# Side-chain swaps in a minibinder against a Bacteroidota cyclic nucleotide-binding domain protein

The target was a cyclic nucleotide-binding domain protein from Bacteroidota.

Target sequence: MSRFELFLKYPLFKGMSMDELFPLLTKVSLDFDNYTAGDLIFNKDIVCENLVFLLDGQVELENEQKEKRIAQGPELIVYTRLFGRKRNMPLTARALDNCSIMQIDRKSLLFLMRNSQTVLCNYLDLISDMIA

Starting binder sequence: MKTFFEFLSSGSSESRAERALERFLSVRIGNDLSDEEYERLKELVERFKEIVDNFDKGKITDDDLEDLFDELIDEIEELQ

In silico complex, binder last:
Amino acid sequence: MSRFELFLKYPLFKGMSMDELFPLLTKVSLDFDNYTAGDLIFNKDIVCENLVFLLDGQVELENEQKEKRIAQGPELIVYTRLFGRKRNMPLTARALDNCSIMQIDRKSLLFLMRNSQTVLCNYLDLISDMIA
Amino acid sequence: MKTFFEFLSSGSSESRAERALERFLSVRIGNDLSDEEYERLKELVERFKEIVDNFDKGKITDDDLEDLFDELIDEIEELQ
């Protein structure tokens, strides 16, 4: 499976073909990072500038109410706080093992939505989960 | 006035965007919305539907999307 085919597993890209998705992804900046157990990945106090995709590994997530859960890749773990008045990270994340992360900035998300109705509608669906 | 459910029902089977918005608002179902809150959400739904309907015309800008999602996210945050 190509590296890009894994992205079709994420809700943001659900229902797309690789023929639709690959050309768009080649036109945006994708930031990849790796972490080891115990690493702080990001803190709720910093400004949220990116979508954060957990590609592989386990991460402990703590929300603003101090509630904790374990996320296992593949999972889109940050998709809010890119818009609106509240722009801090919604979670603190700490690696529990060897983790890989991919990030897409706000400008790239806007590009994807402007160039794919599927991404636009998927993102709306994702933010509707904020209140569920 | 028509309830927000009646508005959604008139177009709810036609687009994925409408279904996503219907799901979004179902969490707040029960007539808890003030008349002002209802009108704000109705306007946002109309703008989103217009953007989706006009997608193939190639006229959607980053500013259009930013304005929409800024307002939508702020409204969601206020409803919590």
């Amino acid at each position: 499976m190509s590296r890009f085919e894994l992205f079709l597993k994420y809700p943001l890209f659900k229902g797309m073909s690789m023929d639709e998705l690959f050309p768009l992804l080649t036109k945006v900046s994708l930031d990849f990072d790796n972490y080891t157990a115990g690493d702080l990945i990001f803190n709720k106090d910093i400004v949220c500038e990116n979508l954060v995709f957990l590609l592989d590994g386990q991460v402990e997530l703590e929300n603003e109410q101090k509630e904790k859960r374990i996320a296992q890749g593949p999972e889109l773990i940050v998709y809010t706080r890119l818009f609106g008045r509240k722009r801090n990270m919604p979670l603190t994340a700490r690696a529990l093992d060897n983790c890989s992360i991919m990030q897409i900035d706000r400008k790239s998300l806007l590009f994807l939505m402007r160039n794919s109705q599927t991404v636009l509608c998927n993102y709306l669906d994702l933010i509707s989960d904020m209140i569920a | 006035m028509k309830t927000f459910f009646e508005f959604l029902s008139s177009g709810s089977s036609e687009s994925r965007a409408e279904r996503a918005l219907e799901r979004f608002l179902s969490v707040r179902i029960g007539n808890d919305l003030s008349d002002e809150e209802y009108e704000r959400l109705k306007e946002l739904v109309e703008r989103f539907k217009e953007i989706v309907d006009n997608f193939d015309k190639g006229k959607i800008t980053d500013d259009d999307l930013e304005d929409l999602f800024d307002e939508l996210i702020d409204e969601i945050e206020e409803l919590q």

Every structure and binding outcome described here was predicted by computation, and none was measured.

## Design 1

The starting binder received valine in place of Phe48, alanine in place of Leu65 and methionine in place of Glu66. Phe48 had rested on target Leu120 and Leu124, and Leu65 on target Leu110, Met113 and Arg114. Glu66 had touched target Leu110 and formed a salt bridge with Arg106.

Predicted affinity fell sharply, leaving the starting binder as the incumbent, the best design so far. No reliable binding pose emerged. Shrinking two hydrophobic side chains probably hollowed out the interface, although the swaps were not tested separately.

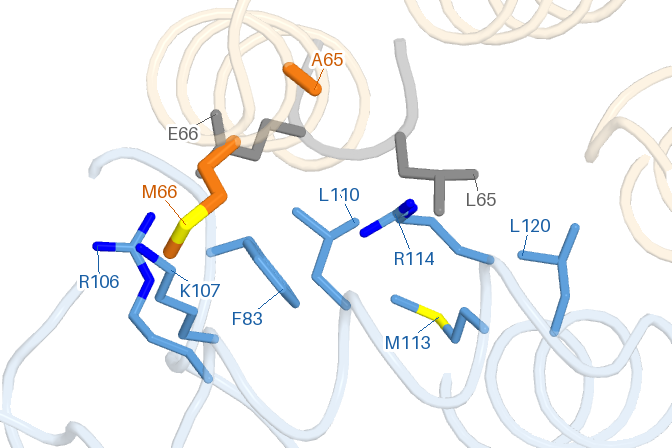
Methionine in place of Glu66 and alanine in place of Leu65 near target Arg106, Leu110, Met113 and Arg114, with old side chains gray, new ones orange and target residues blue. Here and below, any dashes link polar atoms that lie close in one sampled model; the discussion ignores those that don't recur across predictions.

## Design 2

Methionine was put in place of the binder's Arg28, which had only grazed target Ile131.

This design was expected to be a much weaker binder and was discarded. It could not be placed on the target with confidence, a result that so marginal a contact did not explain.

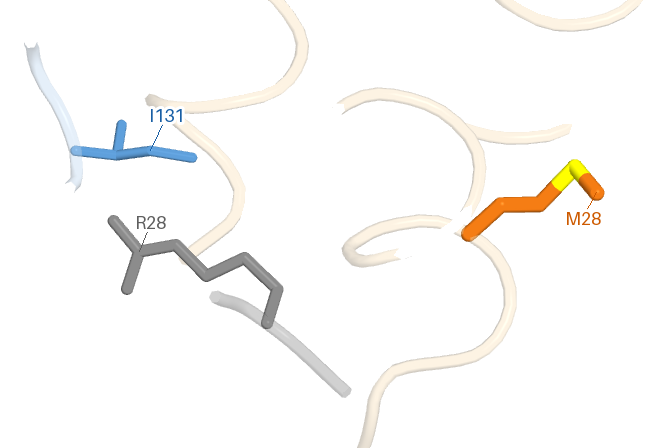
Methionine in place of Arg28 near target Ile131, with the variant laid onto the earlier design's pose.

## Design 3

The binder took glutamine in place of Phe55, which had lain along target Arg114 through Gln117, and aspartate in place of Glu66, the partner of target Arg106 and Leu110.

Predicted affinity hardly moved, and the incumbent stayed. Gln55 hydrogen-bonded to target Gln117 and the backbone of Met113 and Arg114, while Asp66 kept the salt bridge. On this polar stretch, hydrogen bonds may have made up for the lost ring.

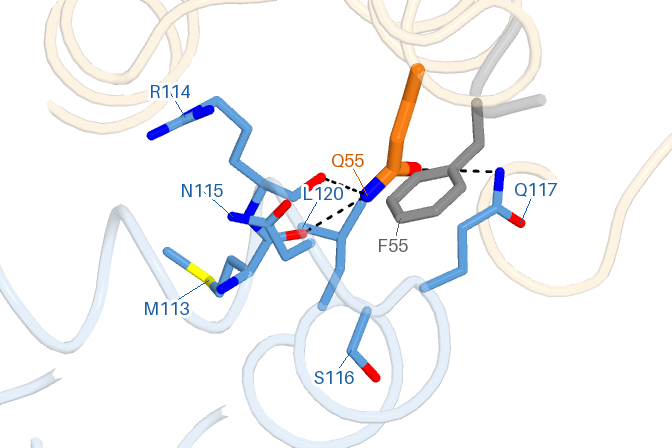
Glutamine in place of Phe55 beside target Met113 through Gln117 and Leu120.

## Design 4

Alanine went in place of the binder's Val52, which had brushed target Gln117.

With predicted affinity essentially unchanged, the swap was not retained. Ala52 made no lasting contact with the target, and the valine had apparently contributed little.

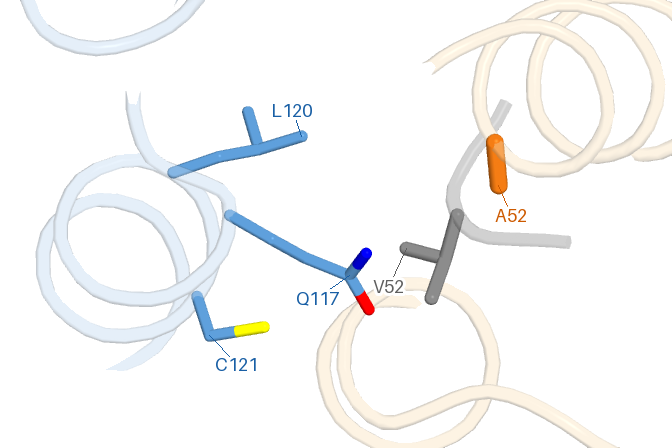
Alanine in place of Val52 near target Gln117, Leu120 and Cys121.

## Design 5

This design had valine in place of Ile51, a third-helix binder residue without a consistent target contact.

It was expected to bind about as well as the incumbent, which was kept. Val51 also stayed clear of the target, so the missing methyl group probably mattered little.

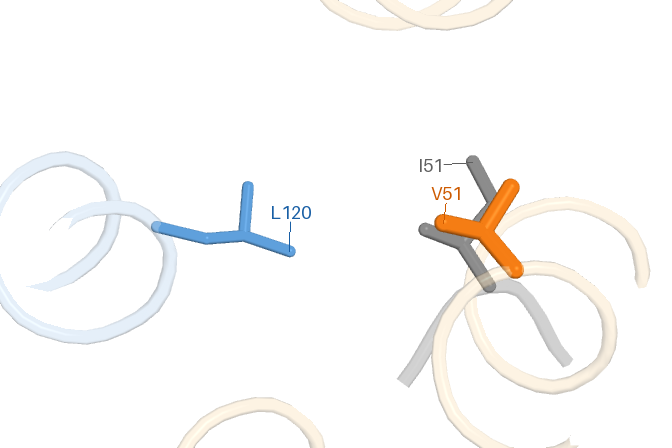
Valine in place of Ile51 near target Leu120.

## Design 6

Arginine was introduced in place of Val27, which had reached from the binder's second helix to target Ala132.

Predicted affinity rose, and this design became the incumbent. Arg27 hydrogen-bonded to target Ser128, and the binder's Arg28 now lay against target Met130. A long, positively charged side chain plausibly suited this edge of the site, where Ser128 sits between the acidic Asp125 and Asp129.

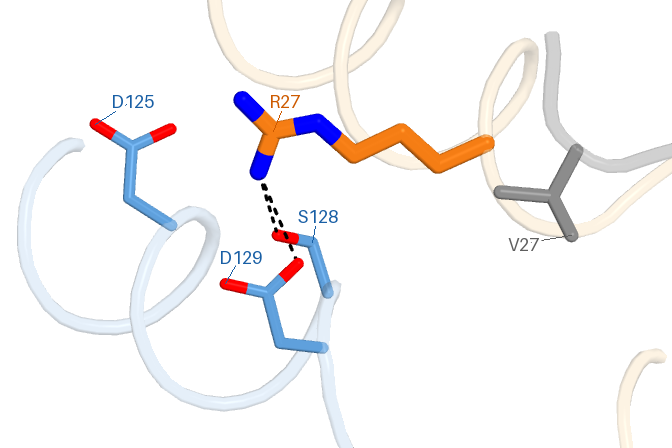
Arginine in place of Val27 near target Asp125, Ser128 and Asp129, with the old binder laid onto the new pose.

## Design 7

The swaps were lysine in place of the binder's Arg28 and methionine in place of its Phe69. Arg28 had touched target Met130 and hydrogen-bonded to its backbone. Phe69 had nestled among target Phe83, Met113, Leu120, Tyr123, Leu124 and Ile127.

Predicted affinity decreased, so neither was kept. Lys28 met target Ile131, and Met69 retained only Phe83 and Tyr123. A flexible chain probably filled this hydrophobic pocket less well than a flat ring, though the lost hydrogen bond may also have counted.

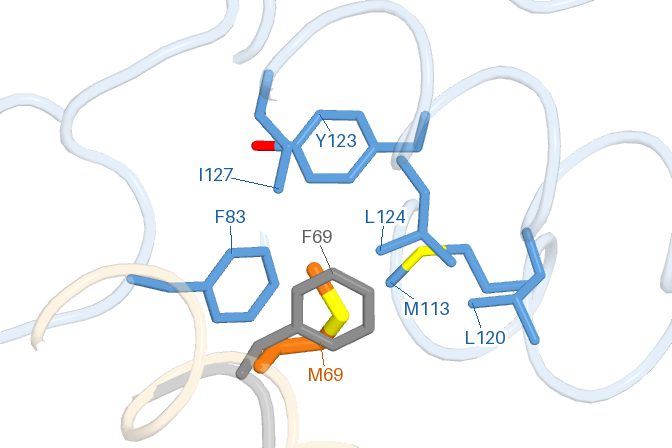
Methionine in place of Phe69 among target Phe83, Met113, Leu120, Tyr123, Leu124 and Ile127.

## Design 8

Lysine was put in place of Asn31, a binder loop residue with no regular target contact, and methionine in place of Ile73, which had touched target Phe83, Gly84 and Met130.

The result was expected to be a stronger binder and took over as incumbent. Lys31 remained off the interface, and Met73 leaned on target Phe83. Methionine can mold itself to an aromatic ring, but the contacts did not explain the gain or show which swap produced it.

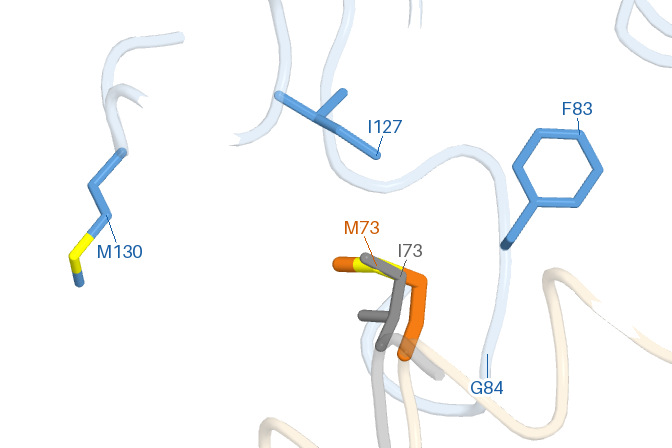
Methionine in place of Ile73 near target Phe83, Gly84, Ile127 and Met130.

## Design 9

The binder's fourth helix received methionine in place of Leu72, threonine in place of Asp74 and leucine in place of Glu77. Leu72 and Glu77 had skimmed target Leu124 and Lys86, respectively. Asp74 had lain against target Gly84 and Arg85, forming a backbone hydrogen bond and a salt bridge with the latter.

Predicted affinity fell steeply, and the incumbent stood. Met72 settled against target Leu124 and Leu77 grazed Met130, but Thr74 lost hold of the Arg85 loop. That loss was a plausible cause, although the other swaps could have contributed.

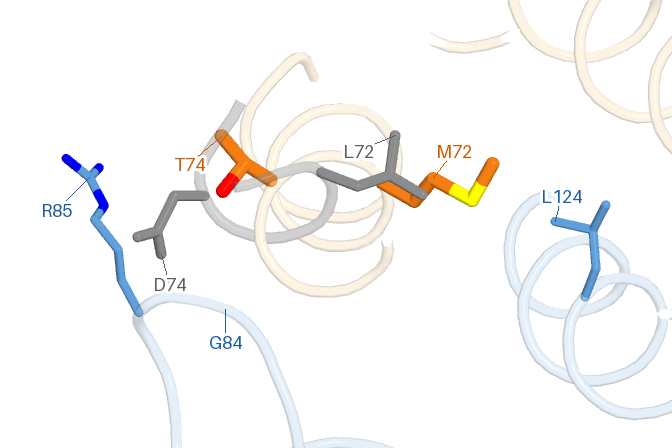
Threonine in place of Asp74 and methionine in place of Leu72 near target Gly84, Arg85 and Leu124.

## Design 10

This design carried lysine in place of Glu14, glutamate in place of Asp62 and leucine in place of Phe69. The binder's Glu14 had no persistent target contact, Asp62 had touched target Leu110 and paired with Arg114, and Phe69 had occupied the hydrophobic pocket.

It was expected to be a weaker binder and was set aside. Lys14 made no lasting contact, and Glu62 moved its salt bridge to target Lys107. Leu69 reached only target Phe83 and Met113, suggesting an underfilled pocket.

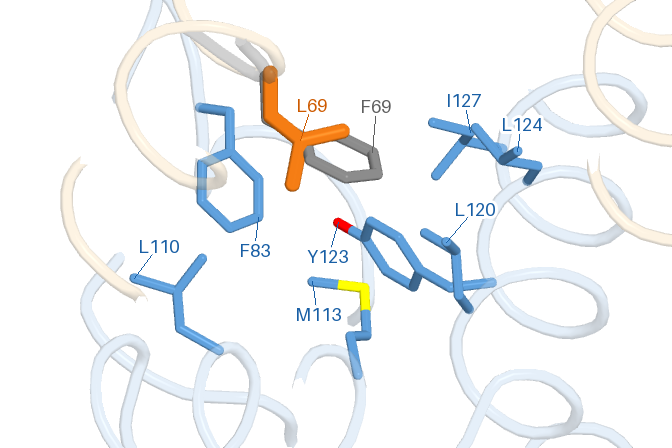
Leucine in place of Phe69 among target Phe83, Met113, Leu120, Tyr123 and Leu124.

## Design 11

Glutamate in place of Asp62 and leucine in place of Phe69 were now combined with leucine in place of Ala17. The binder's Ala17 had lightly touched target Gln117, Leu120, Cys121 and Leu124, while Asp62 and Phe69 had held target Arg114 and the pocket, respectively.

Predicted affinity decreased, and the incumbent remained. Leu17 pressed against target Gln117, Leu120 and Cys121, but the binder's Phe48 and Phe55 lost Leu120. Glu62 formed no salt bridge, and Leu69 again reached only target Phe83 and Met113. Any of these changes could have been responsible.

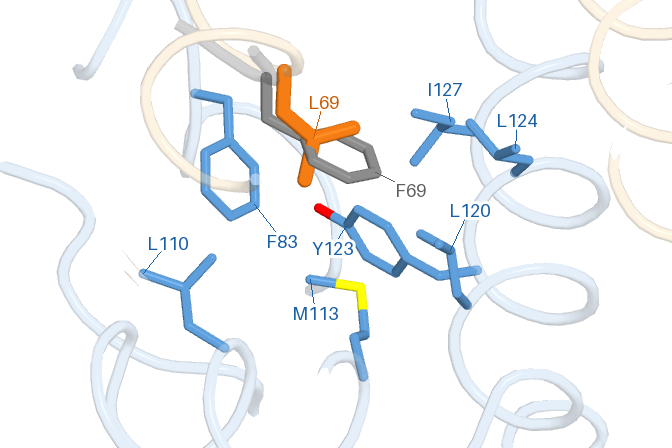
Leucine in place of Phe69 near target Phe83, Leu110, Met113, Leu120 and Tyr123.

## Design 12

The binder received leucine in place of Arg28, lysine in place of Glu50 and alanine in place of Glu66. Arg28 had rested against target Ser128 and Met130, Glu50 had no stable target contact, and Glu66 had touched target Leu110 and paired with Arg106.

Predicted affinity increased greatly, making this the incumbent. Leu28 just reached target Ile131, Lys50 stayed off the interface, and Ala66 kept the contact with Leu110. The binder's Phe24 and Arg27 both gained contact with target Ile131, although Arg27 lost its hydrogen bond to Ser128. Better seating around Ile131 may have helped, but no single swap could be credited. The salt bridge from position 66 was evidently dispensable.

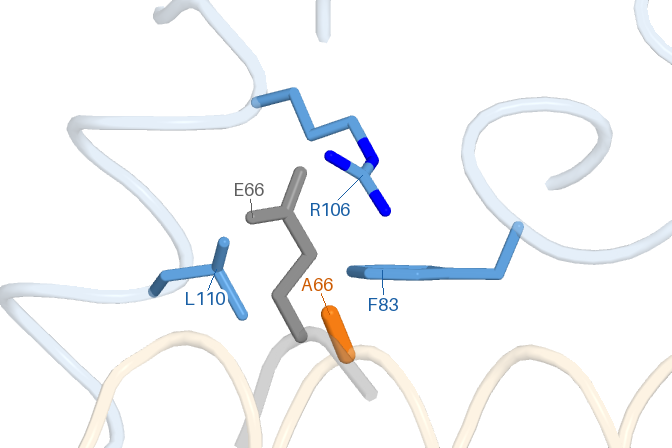
Alanine in place of Glu66 near target Phe83, Arg106 and Leu110.

## Design 13

Leucine went in place of both Ile51 and Phe69 of the binder. Ile51 had grazed target Leu120, and Phe69 had contacted target Phe83, Met113, Leu120, Tyr123 and Ile127.

The design was expected to be a far weaker binder and was dropped. Leu51 did not engage the target, and Leu69 kept only Phe83 and Met113. Repeated losses with leucine at position 69 suggested that the pocket needed the larger ring, although that swap was never made alone.

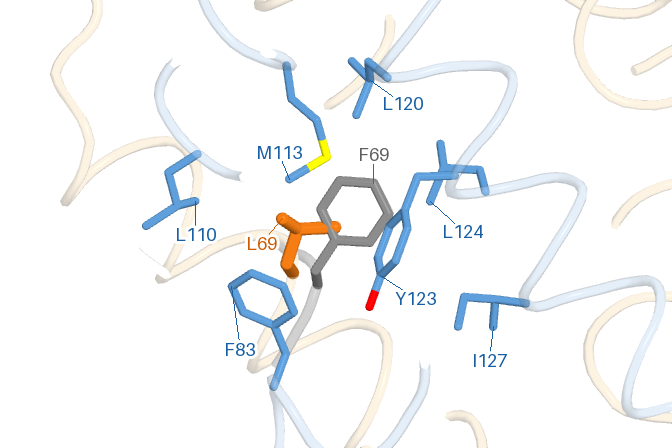
Leucine in place of Phe69 beside target Phe83, Met113, Leu120, Tyr123 and Ile127.

## Design 14

Asparagine was put in place of the binder's Asp74, which had touched target Gly84 and bound Arg85 through both a backbone hydrogen bond and a salt bridge.

Predicted affinity held level, and the incumbent was kept. Asn74 gave up the salt bridge but preserved the other contacts. Alongside the threonine in design 9, this suggested that shape and hydrogen bonding mattered more here than charge.

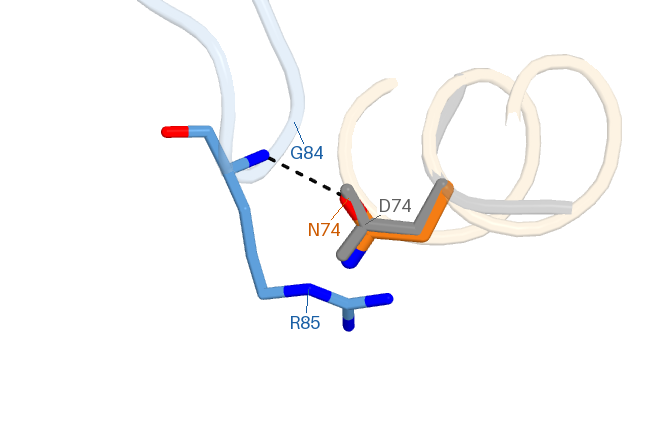
Asparagine in place of Asp74 beside target Gly84 and Arg85.

## Design 15

Asparagine in place of Asp74, the binder's link to target Gly84 and Arg85, was paired with leucine in place of Ala17, which had brushed target Gln117 and Cys121.

Predicted affinity fell, and the pair was rejected. Asn74 still hydrogen-bonded to the backbone of target Arg85. Leu17 lay against target Gln117, Leu120 and Cys121, while the binder's Phe48 lost Leu120 and Leu124. Since asparagine alone had been neutral, leucine was the likelier cause.

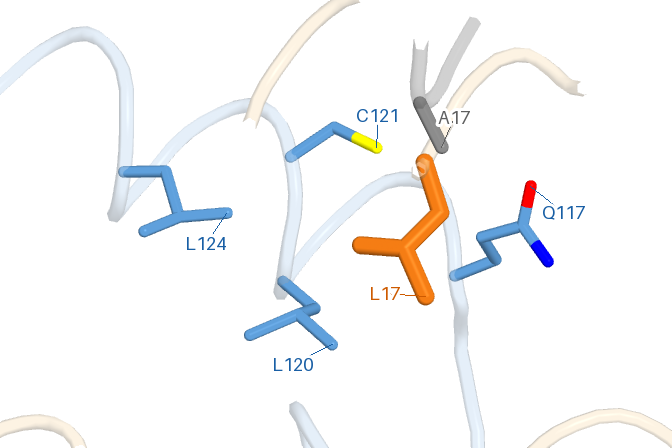
Leucine in place of Ala17 near target Gln117, Leu120, Cys121 and Leu124.

## Design 16

The sole swap was leucine in place of the binder's Ala17, which had sat lightly against target Gln117 and Cys121.

A large decrease in predicted affinity left the incumbent in place. Leu17 contacted target Gln117, Leu120 and Cys121, and its backbone hydrogen-bonded to Gln117. However, the binder's Phe48 lost target Leu120, and Phe55 lost Met113 and Asn115. The added bulk probably displaced these neighbors, costing more than it contributed.

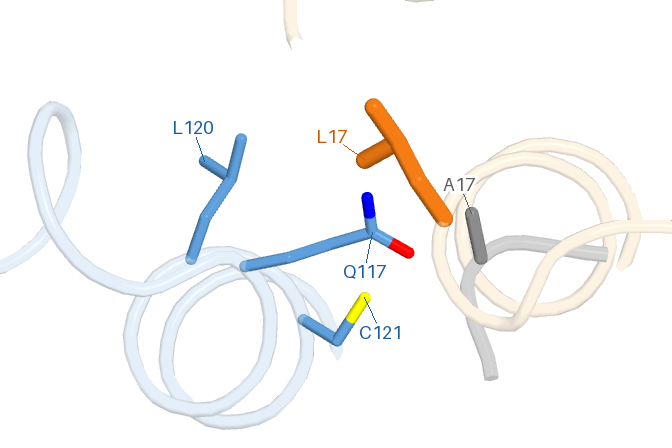
Leucine in place of Ala17 beside target Gln117, Leu120 and Cys121.

## Design 17

The binder took lysine in place of Arg23, which had formed a salt bridge with target Asp125, and threonine in place of Ile60, a loop residue resting on target Arg114.

No appreciable change in affinity was predicted, and neither swap was carried forward. Lys23 paired with target Asp125 and Asp129, while Thr60 only skimmed Arg114. The acidic patch appeared to accept either positive side chain.

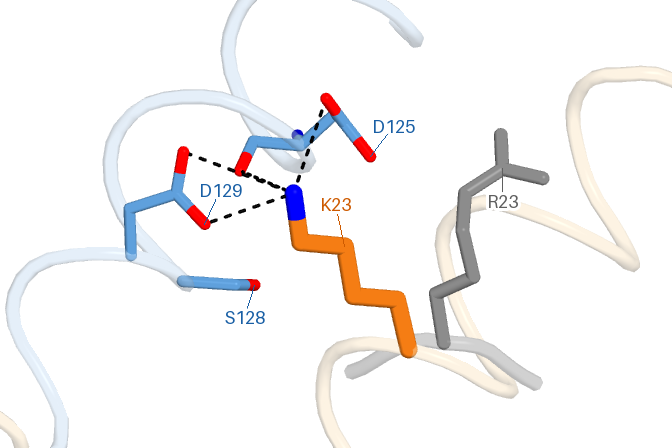
Lysine in place of Arg23 near target Asp125, Ser128 and Asp129.

## Design 18

Valine went in place of the binder's Leu21 and phenylalanine in place of its Leu28. These leucines had made glancing contact with target Leu124 and Ile131, respectively.

This design was expected to be a weaker binder and was not adopted. Val21 still grazed target Leu124 and Phe28 sat more fully on Ile131, while the binder's Phe55 lost target Met113. These small shifts offered no clear explanation.

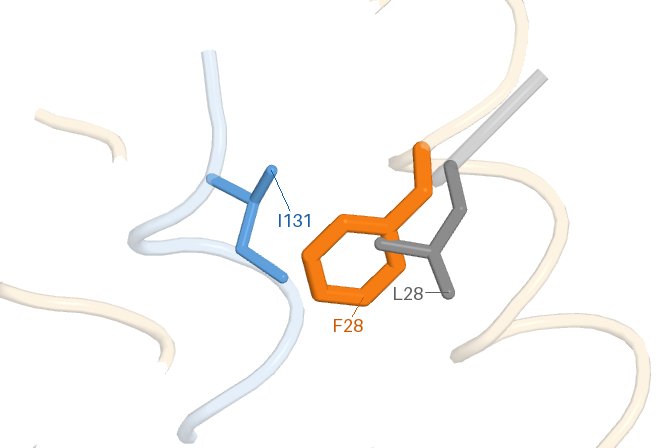
Phenylalanine in place of Leu28 beside target Ile131.

## Final design and what the predictions favored

Design 12 was the best overall, with a confidently modelled interface and a predicted affinity far above that of the starting binder. It carried Arg27 from design 6, Lys31 and Met73 from design 8, and its own Leu28, Lys50 and Ala66.

Final binder sequence: MKTFFEFLSSGSSESRAERALERFLSRLIGKDLSDEEYERLKELVERFKKIVDNFDKGKITDDDLADLFDELMDEIEELQ

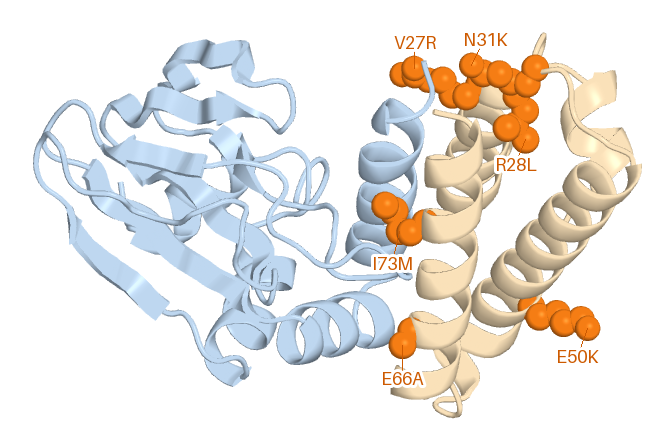
The whole final complex, with the target pale blue, the binder pale orange and side chains that differ from the start shown as orange spheres.

The predictions favored a hydrophobic center built around the binder's Phe69, in the pocket formed by target Phe83, Met113, Leu120, Tyr123 and Ile127. Around it, the binder's Phe24 and Phe48 covered target Leu124, Leu65 met Met113, and Leu72, Met73 and Ile76 gathered on Ile127.

At the rim, the models favored positive side chains at binder positions 23 and 27, facing target Asp125 and Asp129. They retained the binder's Asp62 opposite target Arg114 and Asp70 opposite Arg87 and Arg106. Binder position 74 appeared to need a hydrogen bond to the backbone of target Arg85, from aspartate or asparagine. Alanine sufficed at position 66, and glutamine was tolerated at position 55 in the one combination tried.

The clearest things to avoid were leucine in place of the binder's Ala17 and, in the starting background, methionine in place of Arg28. The predictions also disfavored smaller side chains at position 69, threonine at position 74 and shrinking Phe48 and Leu65 together, although each of these was seen only alongside other swaps.